The starting design is a 125-residue nanobody that sits against the (3R)-hydroxymyristoyl-[acyl carrier protein] dehydratase of Flavobacteriaceae. Its three binding loops, CDR1, CDR2 and CDR3, cover a patch of strands and adjoining loops, and CDR3 also reaches a helix. All structures and binding effects described here are computed, and none has been measured.

Target sequence: MILEGFYEVSNTAVAGDTAVTTLKINKDHKIYKGHFPGRPVTPGVVLMQLFKEEAERIFNKKLQLVRADNVKFTTVFDPTLDNELILDSNLTKAGEFIKLKGIAKTKSFIVLKINSLYKVC

Starting nanobody sequence: EVQLVESGGGLVQAGGSLRLFCAASGFTFSDAQLAWLRQAPGKRREWVAYINSRGFAQYADSVRDRFTISRDNAKNTVSLQMNSLKPEDTAIYFCAAAVGRVAFDANDLGDYDHWGQGTQVTVSS

Predicted structure:
């Protein structure tokens, strides 16, 4: 797992047709080593991988990212300030494809918006 | 009691247009995922168009760029604008709803909680 030891799923709630998942992020993960001292930066590819793993968890399927569209990084996520990251995921499976519209956010602000297309392996 | 009531079907010449409507009651419409499905004679019911609670729409490949699904949460209606109709679009069209589903597969008829009775669309060549 690329993200081994990076996060734990605390809770998933349902808001309409949207999964709202709270993650606890490990601020001491090796992903944060080698960045600016005292100011960890979560790489964009890591944030995108979180949504892929969320879709895999929700559908209980292995997935392959086909493309990511409309990726918008809005605010840097710093787990030392607040280690909770919320994934707001709207998912639709049609045939072998899963479309995701995702928002990663903290209690205070949006971190990332993304549209992803996955294929069931 | 949940109700989905379709209207707007009929006979139309190939190349023509129709607009279907579905009036919904008995569930929290603004939270629902809504879809149109169709069943041609002798064929299985198939997904045509879907719109989620946020207004994001998806379409089957056979109707993409010709059909538009819309929802009006104030009136509890979902509609399907069908343009450039072809004889192969002839079918009974069903309105369907899923409430509270996050692992939703538009092609899985078992994922829909509520169904309308259907409205006939006939496209003559």
């Amino acid at each position: 797992m690329i993200l081994e030891g990076f996060y734990e799923v605390s809770n998933t709630a349902v808001a309409g047709d949207t999964a709202v998942t709270t993650l606890k992020i490990n601020k001491d993960h090796k992903i944060y080593k080698g960045h600016f001292p005292g100011r960890p930066v979560t790489p964009g590819v890591v944030l995108m991988q979180l949504f892929k793993e969320e879709a895999e968890r929700i559908f209980n399927k292995k997935l392959q990212l086909v493309r990511a569209d409309n990726v918008k990084f809005t605010t840097v996520f710093d787990p030392t300030l607040d280690n909770e990251l919320i994934l707001d995921s709207n998912l639709t499976k049609a045939g072998e494809f899963i479309k995701l519209k995702g928002i990663a956010k903290t209690k205070s602000f949006i971190v990332l918006k993304i549209n992803s297309l996955y294929k069931v392996c | 009691e949940v109700q989905l009531v379709e209207s707007g079907g009929g006979l139309v010449q190939a190349g023509g247009s129709l607009r279907l409507f579905c009036a919904a009651s008995g569930f929290t419409f603004s939270d629902a995922q809504l879809a149109w499905l169709r069943q041609a004679p002798g064929k299985r019911r198939e997904w045509v168009a879907y719109i989620n609670s946020r207004g994001f729409a998806q379409y089957a490949d056979s109707v993409r760029d010709r059909f538009t699904i819309s929802r009006d949460n104030a009136k509890n209606t979902v509609s399907l604008q069908m343009n450039s109709l072809k004889p192969e679009d002839t079918a009974i069209y069903f309105c369907a709803a899923a409430v509270g589903r996050v692992a939703f597969d538009a092609n899985d008829l078992g994922d829909y909680d509520h169904w309308g009775q259907g409205t006939q669309v006939t496209v003559s060549s």

Residues are numbered sequentially along each chain, without an antibody numbering scheme, and every substitution is in the binder.

In CDR1, D31 and Q33 rest against target G16 and D17, respectively. In CDR2, Y50, N52 and S53 hydrogen-bond to target T92, N90 and D17, while R54 forms a salt bridge with target D88. In CDR3, V102 and A103 make nonpolar contacts, and F104, D105 and A106 gather around target K93.

## Trial 1: Position 53

What does S53N do to the starting design?

It ranks lower and is set aside. Binder S53 hydrogen-bonds to target D17 through both backbone and side chain, whereas the asparagine variant cannot be placed reliably on the target. A longer side chain may fit poorly where the short hydroxyl meets the aspartate.

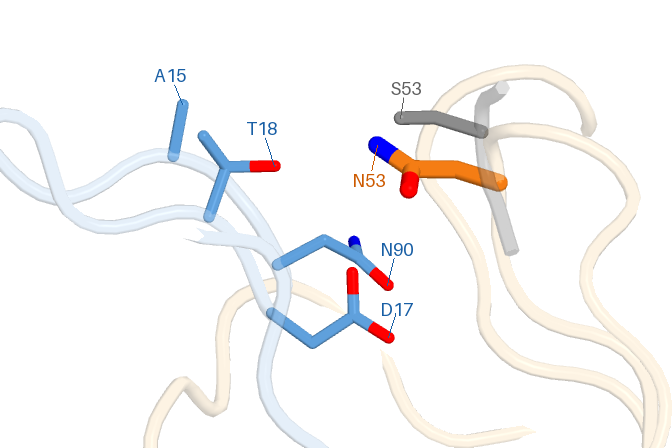
S53N near target A15, D17, T18 and N90, with the old side chain in gray, the new one in orange and target residues in blue. Here and below, any dashes link polar atoms that lie close in one sampled model; the description keeps to bonds found in a majority of the models.

## Trial 2: Positions 104 and 105

How does the conservative pair F104Y/D105N fare?

Predicted binding is weaker, so neither is kept. Binder F104 pairs its backbone with that of target K93, and binder D105 forms a salt bridge with the same lysine. The variant's pose is uncertain, and either the lost charge or the added hydroxyl could be responsible.

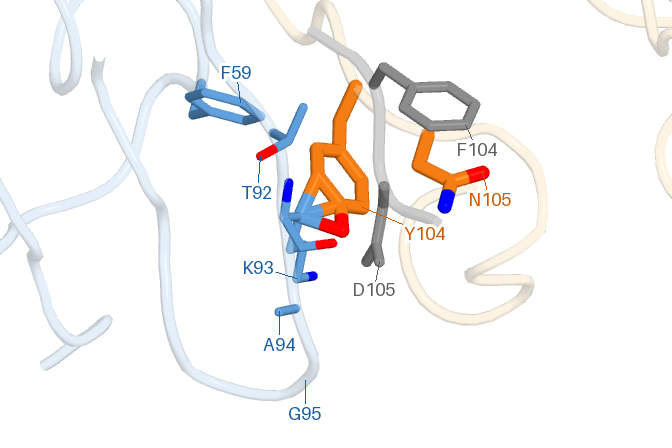
F104Y/D105N with target F59, T92, K93, A94 and G95.

## Trial 3: Positions 31 and 54

What happens when D31N/R54L removes two charges?

The pair is expected to hurt, and the starting design stays. Binder D31 lies against target G16, and binder R54 pairs with target D88. Leucine cannot form that salt bridge, but the variant has no dependable pose, and the two effects cannot be separated.

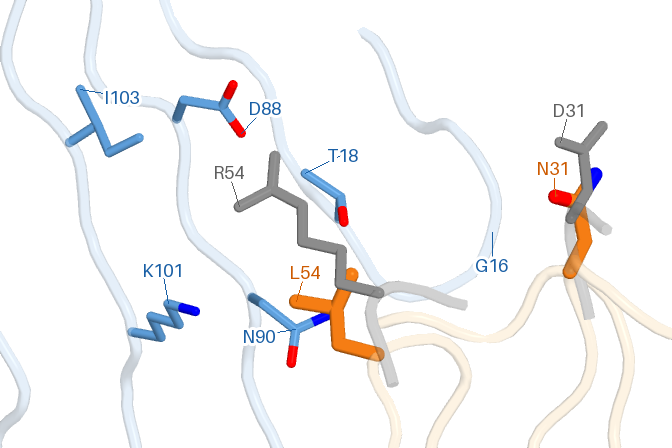
D31N/R54L with target G16, T18, D88, N90, K101 and I103.

## Trial 4: Position 103

Does A103V help or hurt?

It is expected to hurt and is dropped. The methyl group of binder A103 nestles against I58 and F59 on the target helix, while valine leaves the binding mode unresolved. The surface is hydrophobic but may lack room for a branched side chain.

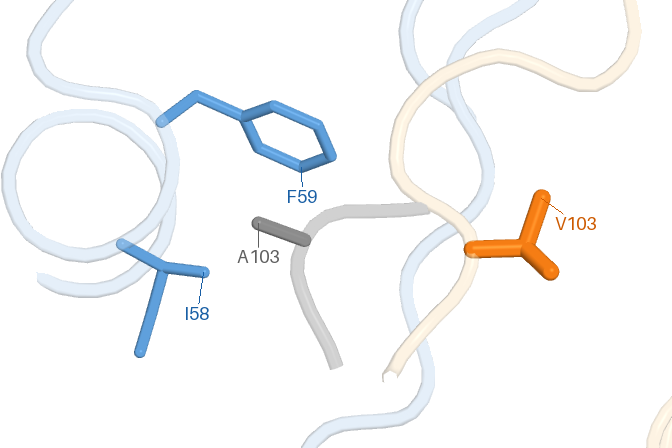
A103V laid onto the earlier design's pose, beside target I58 and F59.

## Trial 5: Positions 56 and 106

Where does F56R/A106Y rank?

It ranks lower than the starting design, which stays. Binder F56 leans on target K101, and binder A106 shares a backbone hydrogen bond with target K93. No reliable complex emerges for the variant. Arginine might repel target K101, or tyrosine might be too bulky.

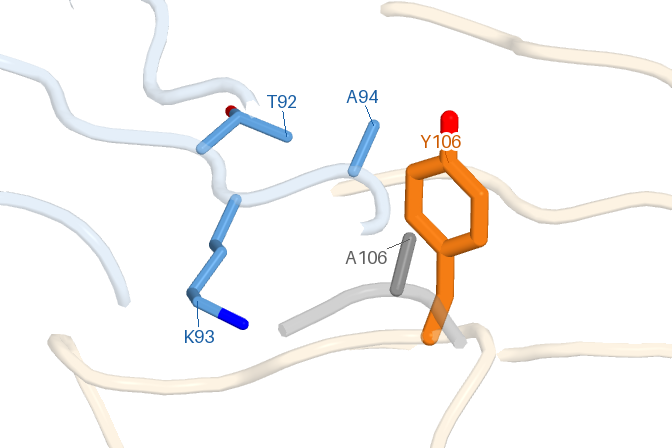
A106Y with target T92, K93 and A94.

## Trial 6: Position 33

What does Q33R do in CDR1?

Predicted binding is much stronger, making this the best design so far. Glutamine simply rests against target D17. Arginine keeps that contact, adds a salt bridge to it, and hydrogen-bonds to target T92 and the backbones of target D17 and L91. Its long reach and multiple hydrogen-bond donors probably let it tie the target's loop and strand to the binder together.

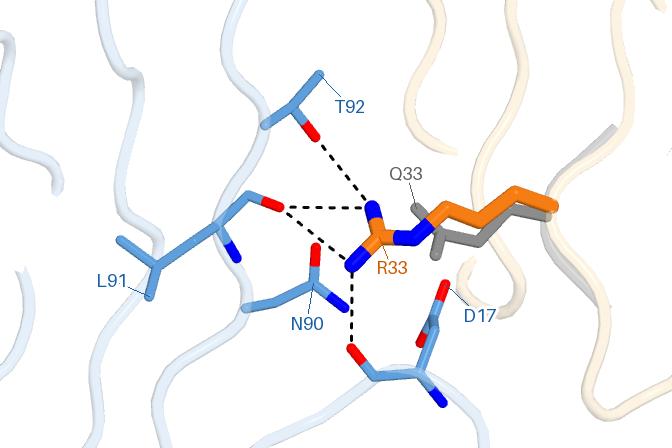
Q33R with target D17, N90, L91 and T92.

## Trial 7: Positions 54 and 56

With R33 in the binder, what follows from R54E/F56D?

The design ranks much higher, and both substitutions carry forward. Binder R54 gives up its contact with target T18 and its salt bridge with target D88, and the binder F56 ring no longer lies along target K101. Both new carboxylates form salt bridges with that lysine. Matching its charge likely explains the gain, though neither substitution can be credited alone.

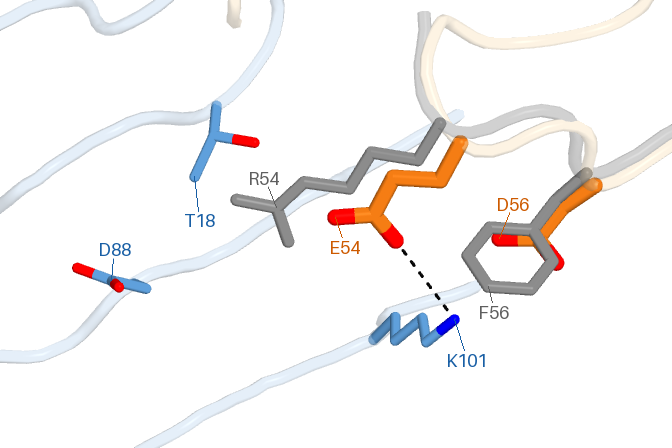
R54E/F56D with target T18, D88 and K101.

## Trial 8: Position 107

How does another acidic substitution, N107D, compare?

It ranks far below the best design so far and is discarded. Binder N107 only grazes target A94 and G95, whereas aspartate hydrogen-bonds to the target G95 backbone. Elsewhere, binder N52 gains packing against target N90, and binder V102 loses touch with target A19. These small shifts do not readily explain so large a drop.

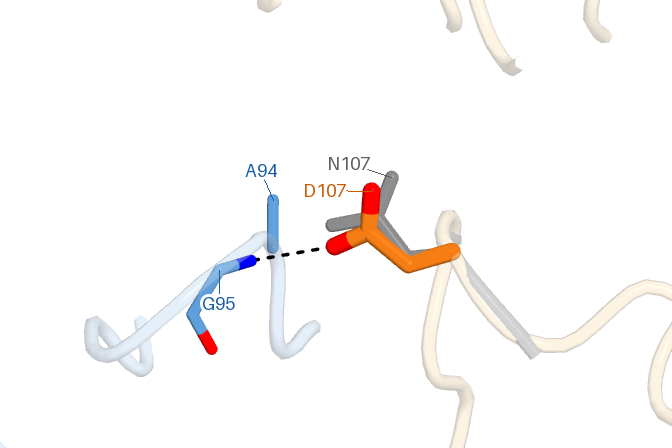
N107D with target A94 and G95.

## Trial 9: Positions 103 and 106

What comes of enlarging two alanines with A103V/A106I?

Predicted binding is much weaker, so both alanines stay. They contact the target helix and the backbone of target K93, respectively, and the variant cannot be positioned with confidence. A103V already ranks lower alone, making it a plausible contributor, while the effect of A106I is unknown.

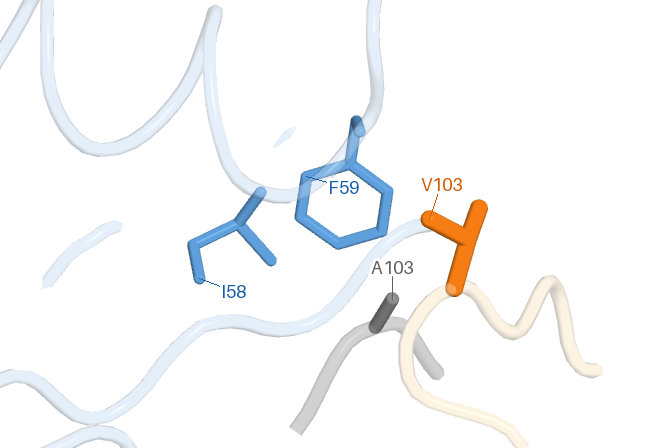
A103V with target I58 and F59.

## Trial 10: Position 106

And what about A106V by itself?

It is expected to help and joins the best design so far. Valine preserves the backbone hydrogen bond with target K93 and adds packing against target A94. That extra nonpolar contact appears to outweigh the loss of packing between binder F104 and target T92.

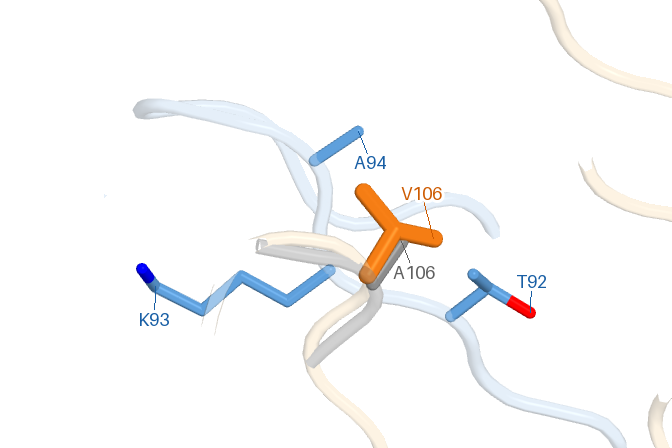
A106V with target T92, K93 and A94.

## Trial 11: Position 103

How does the aromatic substitution A103Y fare?

It ranks much lower and is not kept. Tyrosine still touches target I58 and F59, binder E54 gains packing against target K101, and binder F104 gains a backbone bond to target L91. However, binder R33 and N52 lose their hydrogen bonds to target T92 and N90, and binder V102 leaves target A19. As with valine, size may be the problem, here disturbing contacts across the interface.

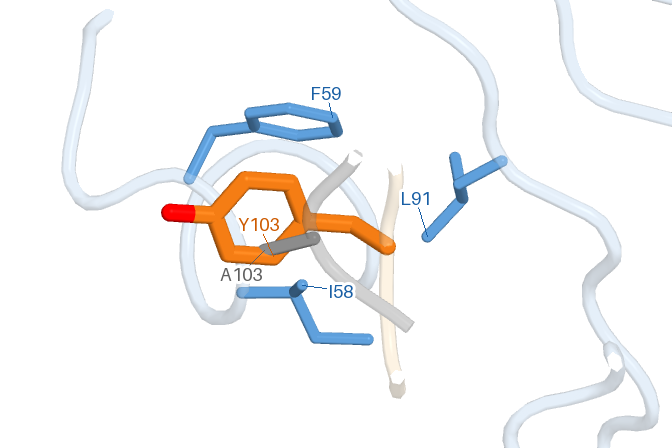
A103Y with target I58, F59 and L91.

## Trial 12: Position 33

What is the effect of R33Y?

It is expected to hurt greatly, so arginine stays. In the best design so far, binder R33 hydrogen-bonds to target T92 and the backbones of target D17 and L91. Tyrosine yields no trustworthy pose, probably because a rigid ring with one hydroxyl cannot reproduce that network.

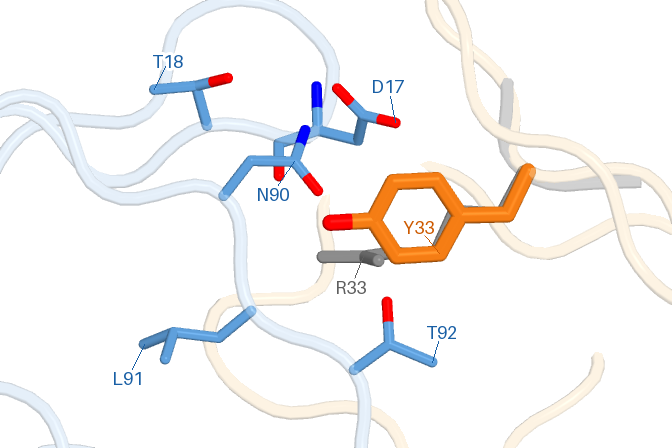
R33Y laid onto the earlier design's pose, with target D17, T18, N90, L91 and T92.

## Trial 13: Positions 102 and 106

What if V102W/V106D replaces two valines in CDR3?

Predicted binding is far weaker, and the pair is dropped. Binder V102 sits against target V14 and A19, and binder V106 against target A94. The variant's placement is unclear. Tryptophan may crowd the first site, and aspartate may suit the nonpolar second site poorly, but the trial cannot distinguish these.

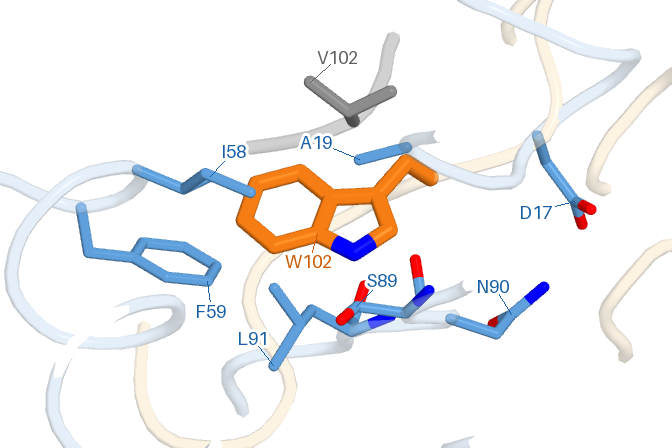
V102W laid onto the earlier design's pose, with target D17, A19, I58, F59, S89, N90 and L91.

## Trial 14: Positions 53 and 105

Which way does S53V/D105E move the ranking?

The design ranks lower, and neither substitution carries forward. Valine keeps the backbone bond to target D17 but trades serine's side-chain hydrogen bond for packing. Glutamate retains the salt bridge with target K93, touches target A94 and hydrogen-bonds to the target G95 backbone. Losing the hydroxyl may cost more than these contacts return, though neither change is tested alone.

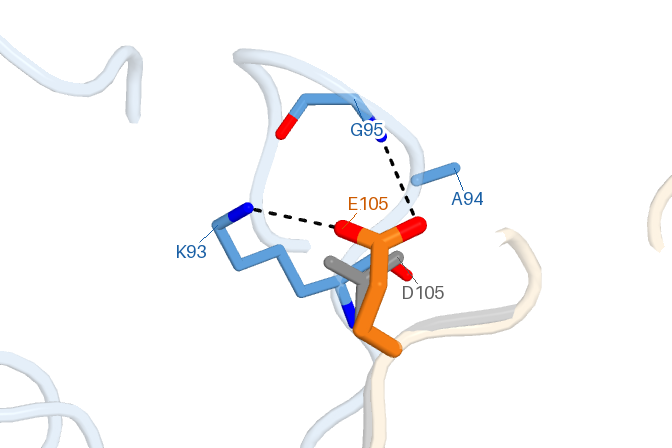
D105E with target K93, A94 and G95.

## Trial 15: Position 102

How does the binder respond to V102R?

It ranks far lower, so valine stays. Where valine touches target V14 and A19, arginine finds no stable partner, and the binder shifts. Binder R33 gains a salt bridge to target D17 but loses its packing and backbone bond there, and binder D31 leaves target G16. New hydrogen bonds from binder Y50 and E54 apparently do not compensate. A long, charged side chain seems ill suited to this nonpolar spot.

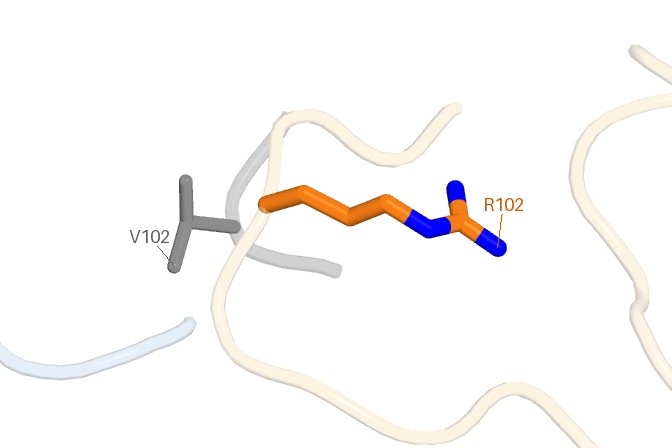
V102R with the old binder laid onto the new pose and no target residue close enough to be drawn.

## Trial 16: Position 52

What does N52Y do in CDR2?

It is expected to hurt and is set aside. Binder N52 hydrogen-bonds to target N90, whereas tyrosine lies across target N90, T92 and K101. Binder D31 also gains a backbone bond with target D17, and binder F104 touches target T92 again. The original hydrogen bond may be worth more than this broader contact.

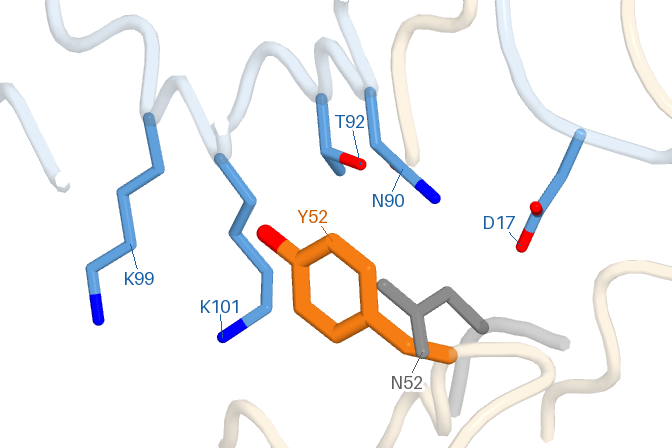
N52Y with target D17, N90, T92, K99 and K101.

## Trial 17: Position 105

Where does D105P leave the design?

Predicted binding is much weaker, and aspartate stays. Binder D105 lies against target K93 and pairs with its charge, while the proline variant has no reliable pose. Proline removes the charge and may also distort the neighbouring backbone that bonds to this lysine.

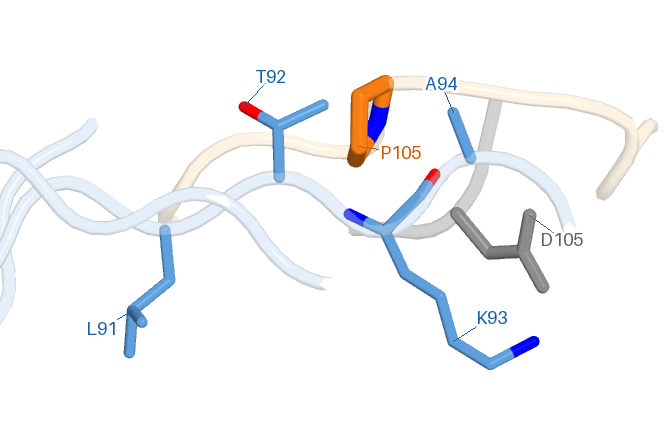
D105P laid onto the earlier design's pose, with target L91, T92, K93 and A94.

## The overall best design

Which design ranks highest?

It carries Q33R/R54E/F56D/A106V, ranks far above the starting design and has a confidently predicted interface.

Its sequence: EVQLVESGGGLVQAGGSLRLFCAASGFTFSDARLAWLRQAPGKRREWVAYINSEGDAQYADSVRDRFTISRDNAKNTVSLQMNSLKPEDTAIYFCAAAVGRVAFDVNDLGDYDHWGQGTQVTVSS

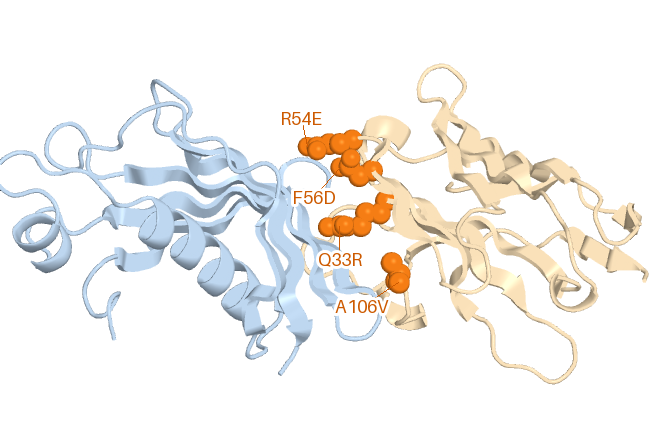
The whole final complex, with the target in pale blue, the binder in pale orange and side chains that differ from the start as orange spheres.

## The target's preferences

What does this target want from a binder?

In CDR1 and CDR2, the predictions favor well-matched polar groups: arginine at 33 to link target D17, L91 and T92, acids at 54 and 56, tested as a pair, around target K101, and the small hydrogen-bonding side chains of binder N52 and S53 facing target N90 and D17.

In CDR3, they favor compact nonpolar side chains: valine at 102 against target V14 and A19, alanine at 103 against target I58 and F59, and valine at 106 against target A94. The backbones of binder 104 and 106 hold target K93, with aspartate at 105 meeting its charge.

They argue against extra bulk at binder 102 or 103, tyrosine at 33 or 52, proline at 105 and aspartate at 107. Added contacts alone are a poor guide, since several variants gain them and still rank lower.